The target was a STAS domain-containing protein from Streptomycetaceae.

Target sequence: MGTGDTDLATGSAADAGVRIAVAAAFDGALVCTVEGDLDLDGARAVRPDLEAALDAAATDLCVDLSGVGFCDSSGLNLLLRLRTRAQARGVRLVLSSLPPQMRRLLDMTGADTVFAVLGSAAEFRAGGSGRRP

Starting minibinder sequence: SLLDKYIKIADKDIQEEEGQDNLILKVIDGEVRIYRQPKGYYLKNPRLIRKGNRYTAEVDAYDASDPDGEPLDRLRFVFEVDN

Predicted starting complex, target first:
């Protein structure tokens, strides 16, 4: 198939210029990589796919944000909603690879206090058995 | 009450601790006010943008040590009002 539309699992998110990819990390754990902007349109478009990834995770979901260019309150609210859903399902939610703009948004809003954050998805994968402290 | 709105990232686990340093914005009489500046930053140029029932409160964020320099970010807080 031509360039651009290869992620068929996230077709509506790809239309908004946001894509996700889900991969296994360790037993019961997934990594969901987000690429694009998490503004109002992007957040709305990607939400079903993020919720599906969370629902597929048995123990842990890492949301890898290395590919996010811009995030506003809509993107942040999406992550907070995802956190609430993770708590209800007993799944640990971790954010990784926060771009500087997102780190500043979390700092300024106080949301940095409610997310577990790692430097990278590789760190998440490496810490599978020892991540619980 | 119709257009007045308390804007912060609201989550039950984000604490309002003594010596709080996270931002608080309010919309009062159609104007965005910066009620609390976040630590390490300086927000200015608050504005309210309306498009139908969608409102965006915007502010420009600066490094607190260089508030006359280039802005670090433009923050947007988007909300909708149904009547």

All structures and binding effects described here came from calculation rather than experiment.

The first variant changed the binder's I to M at position 14, N to T at 22 and V to I at 78, and was predicted to stabilize the complex. In the loops, M14 stayed against target A111 and V114 but left G110, while T22 added target M108 to its contact with T109. Strand residue I78 lost target L40 but kept a backbone hydrogen bond to S73. Binder R76 also gained a salt bridge to target D72. No single mutation could be credited, and all three entered the template, the design on which further variants were built.

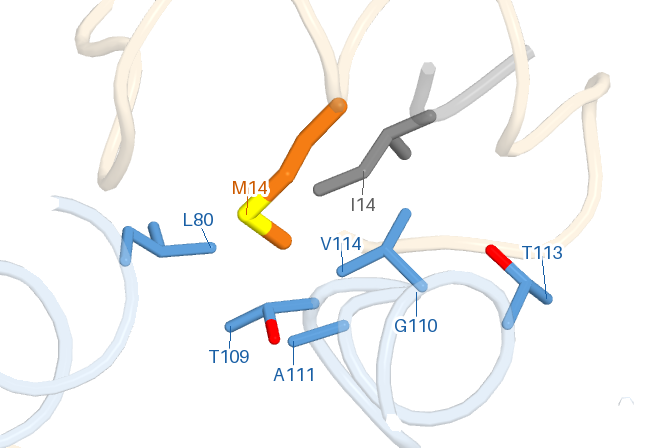
I to M at position 14 near target A111 and V114, with the old side chain gray, the new one orange and target residues blue. Dashes in these pictures mark polar contacts in a single prediction; only those that persist from model to model count as bonds in the text.

Changing L to K at position 43, R to I at 54 and A to G at 61 scored far below the template. No reliable binding arrangement emerged, so only the old contacts offered clues. Among these strand residues, R54 had touched target L40, A61 had rested on M108 and L43 had grazed it. Adding charge and removing a methyl group beside that methionine may have outweighed any relief of repulsion between R54 and target R44.

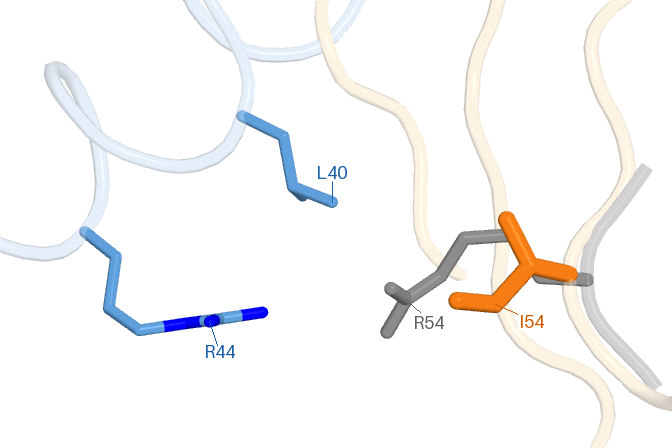
R to I at position 54, overlaid on the template's pose, near target L40 and R44.

D to K at position 11, R to P at 76 and F to Y at 77 were together predicted to destabilize the complex greatly, leaving its geometry uncertain. Binder R76 had paired with target D72 and shared a backbone hydrogen bond with S73. Proline has neither a charge nor an amide hydrogen, while tyrosine added a polar group where F77 had met target S73 and T109.

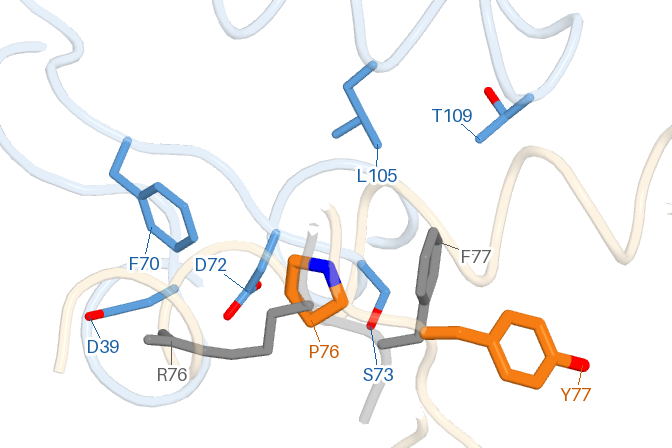
R to P at position 76 and F to Y at 77, overlaid on the template's pose, near target D72, S73 and T109.

A variant with T to K at position 22, L to W at 72 and I to L at 78 scored far lower and could not be placed reliably. Binder T22 had fitted against target M108 and T109, and L72 against target R104. The larger replacements may have crowded these sites.

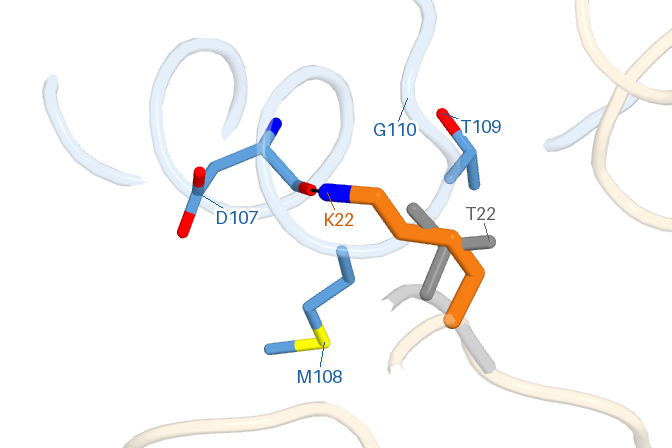
T to K at position 22 near target M108 and T109.

Y to F at position 41, L to I at 43 and L to I at 72 fell far below the template, with no dependable model of the complex. Binder Y41, on a strand, had lain against target R104, D107 and M108 and hydrogen-bonded to D107. Phenylalanine lacks the hydroxyl for that bond, one possible cost among three conservative mutations.

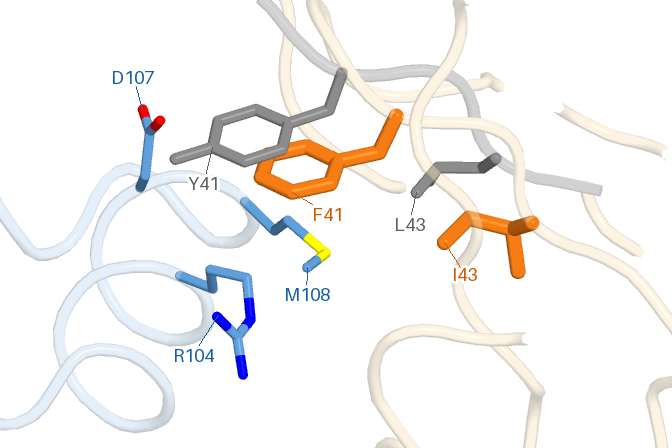
Y to F at position 41 and L to I at 43 near target R104, D107 and M108.

Mutating one loop, with D to E at position 11, D to A at 13 and M to L at 14, was predicted to destabilize the complex severely. The binder's placement became unclear. Alanine could not replace the salt bridge from D13 to target R83, and branched leucine may have suited target A111 and V114 less well than flexible methionine.

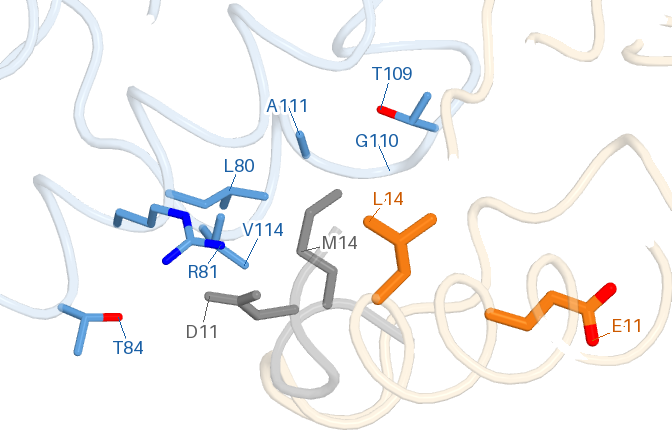
M to L at position 14 and D to E at 11, overlaid on the template's pose, near target L80, A111 and V114.

The combination of I to V at position 9, L to V at 75 and F to L at 77 scored far lower, without a trustworthy binding mode. Binder I9 had touched target L76 and T109, L75 had touched M108, and F77 had met S73 and T109. Shrinking all three plausibly left this largely nonpolar surface underfilled.

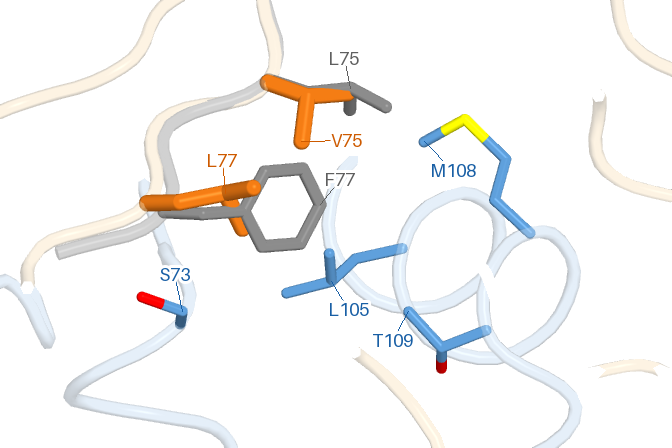
F to L at position 77 and L to V at 75 near target S73, M108 and T109.

Next, E to I at position 17, T to Y at 22 and R to A at 54 scored far below the template and left the interface unresolved. Binder E17 had had no stable partner. Tyrosine may have been too bulky beside target M108 and T109, and alanine offered less reach toward target L40.

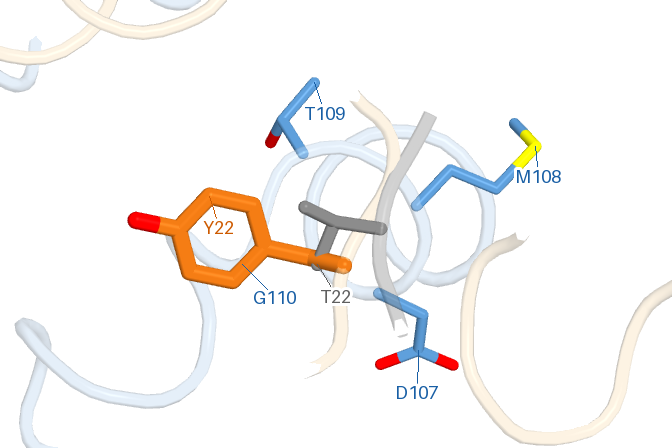
T to Y at position 22 near target M108 and T109.

With E to F at position 17, E to A at 18 and Y to I at 41, the complex was predicted to be much less stable, and its arrangement was doubtful. Neither loop glutamate had engaged the target consistently. Suspicion therefore fell on the loss of binder Y41's ring and its hydrogen bond to target D107.

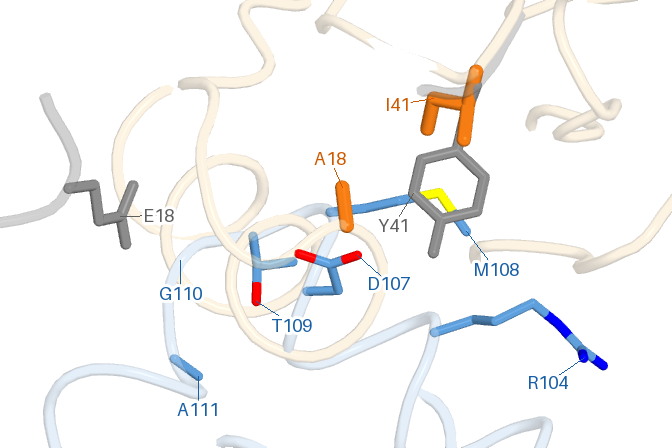
Y to I at position 41 and E to A at 18, overlaid on the template's pose, near target R104, D107 and M108.

T to D at position 22, P to V at 38 and R to K at 76 scored far lower, yielding no credible placement. Binder T22 and P38 had both bordered target M108, an unfavorable neighbor for a carboxylate. Lysine kept the positive charge but perhaps could not copy arginine's flat guanidinium group against target F70 and D72.

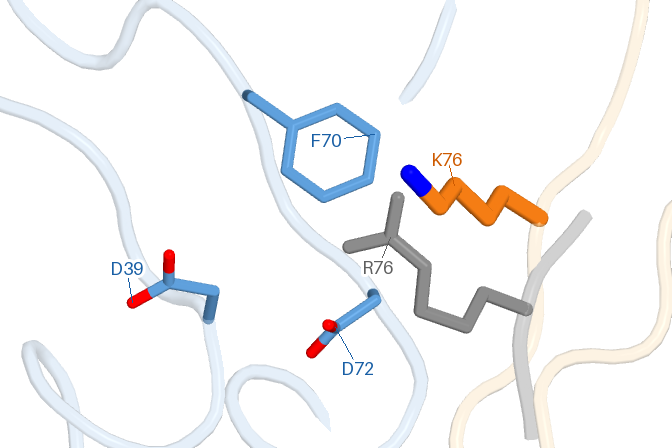
R to K at position 76 near target F70 and D72.

Replacing E with P at position 18, L with M at 43 and D with E at 73 was predicted to destabilize the complex greatly, with no clear docking geometry. Lengthening binder D73 may have disturbed its salt bridge to target R104, or proline may have strained the loop. The old contacts could not settle the cause.

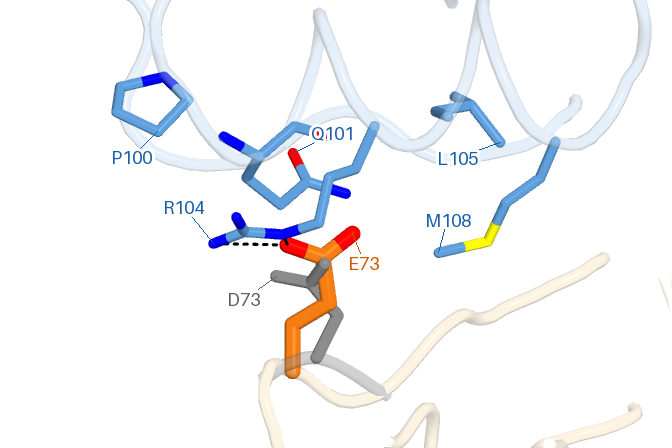
D to E at position 73 near target Q101 and R104.

A to G at position 10, L to V at 75 and F to L at 77 scored far below the template, again without a reliable structure. Binder A10 had made no lasting contact. The recurring pair at 75 and 77 suggested trouble with reduced bulk along target S73, M108 and T109, although glycine could also have loosened the loop.

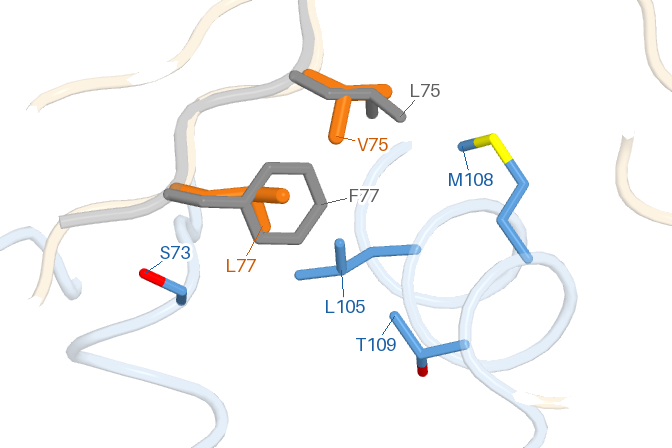
F to L at position 77 and L to V at 75 beside target S73, L105 and M108.

The variant carrying E to K at position 17, L to V at 43 and L to V at 75 was predicted to stabilize the complex and became the template. Where glutamate had found no steady partner, binder K17 formed a salt bridge with target D112 and touched T113. V75 still contacted target M108 and V43 still grazed it, though binder T22 and L23 lost their packing there. The new charge pair was the likeliest benefit, but it was not tested alone. Valine's acceptance at 75 made leucine at 77 the stronger suspect in the earlier pair.

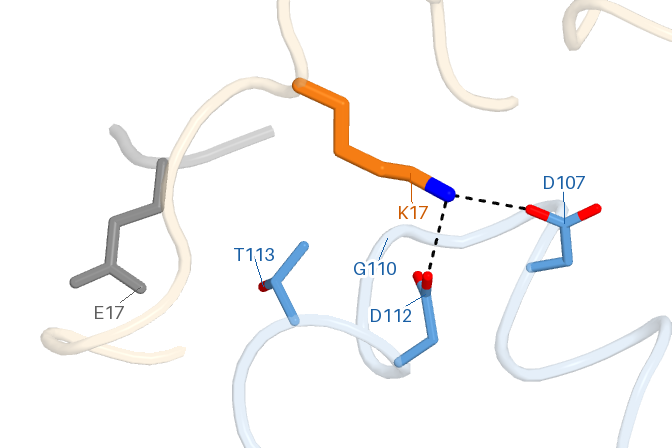
E to K at position 17, with the old binder overlaid on the new pose, near target D112 and T113.

Against this template, I to V at position 9, M to L at 14 and K to D at 17 scored far lower. Binder V9 kept target L76 but lost S73 and T109, and L14 no longer held G110, A111 or V114. D17, now carrying the same charge as target D112, lost that salt bridge. Binder D11 also let go of target L80 and R83, suggesting that the loop had loosened broadly.

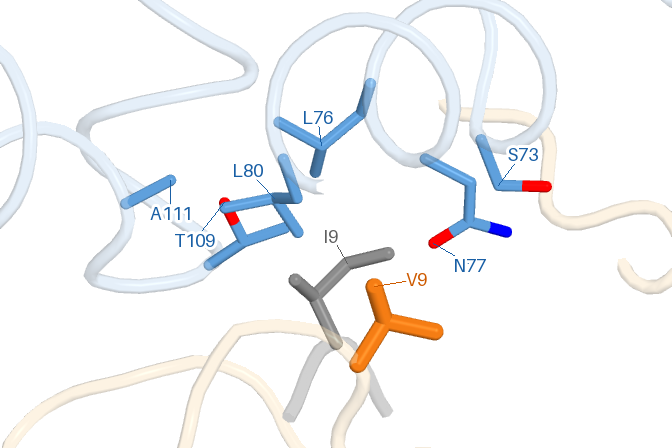
I to V at position 9 near target S73, L76 and T109.

K to Q at position 17, R to A at 54 and F to W at 77 were predicted to destabilize the complex substantially. Neutral Q17 lost target D112 and T113, and A54 only brushed target L40, while W77 retained the contact with target S73. Binder D13 also lost its hydrogen bond to target Q87. The result was consistent with a useful positive charge at 17.

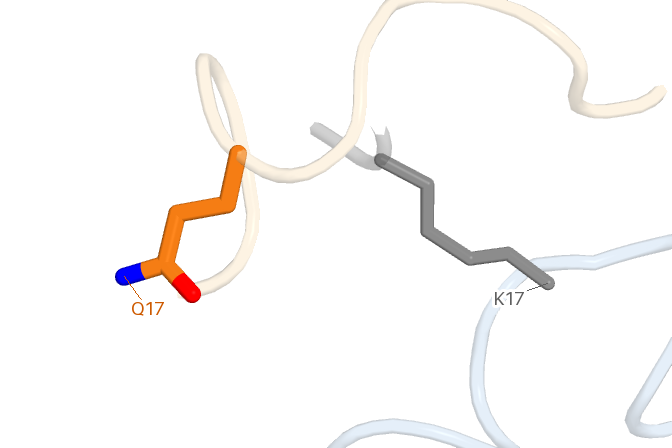
K to Q at position 17, with the old binder overlaid on the new pose and no target residue close enough to draw.

Changing D to N at position 13, D to Q at 73 and R to E at 74 scored far below the template. N13 lost target R83 and Q87, and E74, like the arginine before it, only skimmed target F70 and Q101. Q73 hydrogen-bonded to target R104 and the Q101 backbone and reached M108, but gave up the salt bridge to R104. Binder K17's bridge to target D112 vanished too. The added hydrogen bonds apparently could not repay the lost charge pairs.

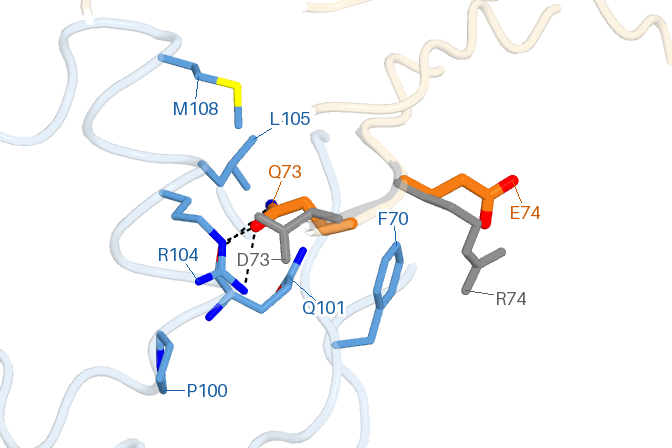
D to Q at position 73 and R to E at 74 near target F70, Q101 and R104.

I to M at position 9, P to D at 38 and R to L at 76 scored far lower and gave no convincing arrangement. Leucine could not pair with target D72, and aspartate brought charge to where binder P38 had rested on target M108. Methionine may also have fitted target L76 and T109 differently from isoleucine.

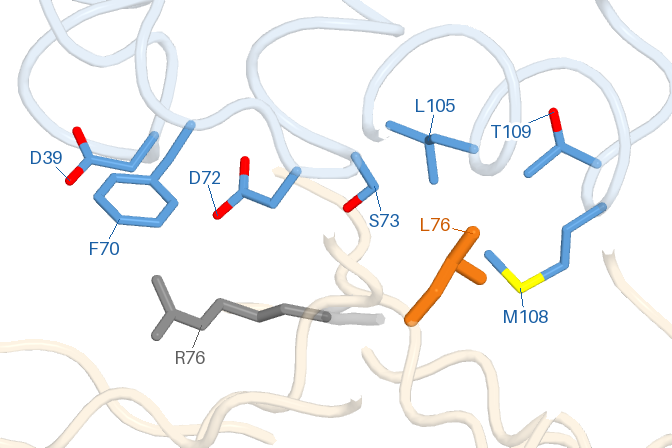
R to L at position 76 near target F70, D72 and S73.

D to E at position 11, Y to W at 41 and R to H at 76 were predicted to destabilize the complex greatly, leaving the binding mode undetermined. Each altered a polar link to the target: binder D11 to R83, Y41 to D107 and R76 to D72. Glutamate is longer, tryptophan lacks the hydroxyl and histidine is short and mostly neutral, so any could have contributed.

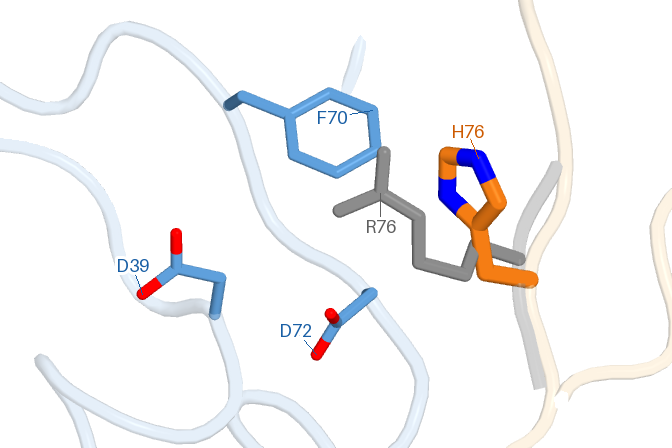
R to H at position 76, overlaid on the template's pose, near target F70 and D72.

The best design thus carried M14, K17, T22, V43, V75 and I78. It scored far above the starting binder, and its interface was predicted with confidence.

Final sequence: SLLDKYIKIADKDMQEKEGQDTLILKVIDGEVRIYRQPKGYYVKNPRLIRKGNRYTAEVDAYDASDPDGEPLDRVRFIFEVDN

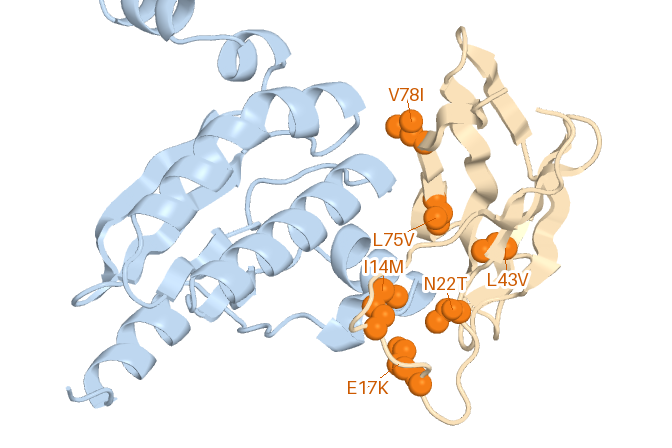
The final complex, with the target pale blue, the binder pale orange and side chains that differ from the start as orange spheres.

Because mutations came in groups, the preferences of individual positions remain inferences. The predictions favored nonpolar cover for target M108, supplied by binder P38, Y41, A61 and V75, with a backbone hydrogen bond from L23. They also favored isoleucine at 9 against target L76 and T109, methionine at 14 against A111 and V114, and compact threonine at 22 beside T109. Along the binder's strand, phenylalanine at 77 met target S73, the backbones of 76 and 78 bonded to it, and I78 touched target L40 in the final model.

Around this center, the predictions favored matched polar partners: aspartates at binder 11 and 13 for target R83, lysine at 17 for D112, aspartate at 73 for R104, arginine at 76 for D72, and tyrosine at 41 for D107. They disfavored variants that neutralized or reversed these charges, placed charged or bulky residues at 22, put charge beside target M108, or trimmed the hydrophobic side chains at 9 and 77.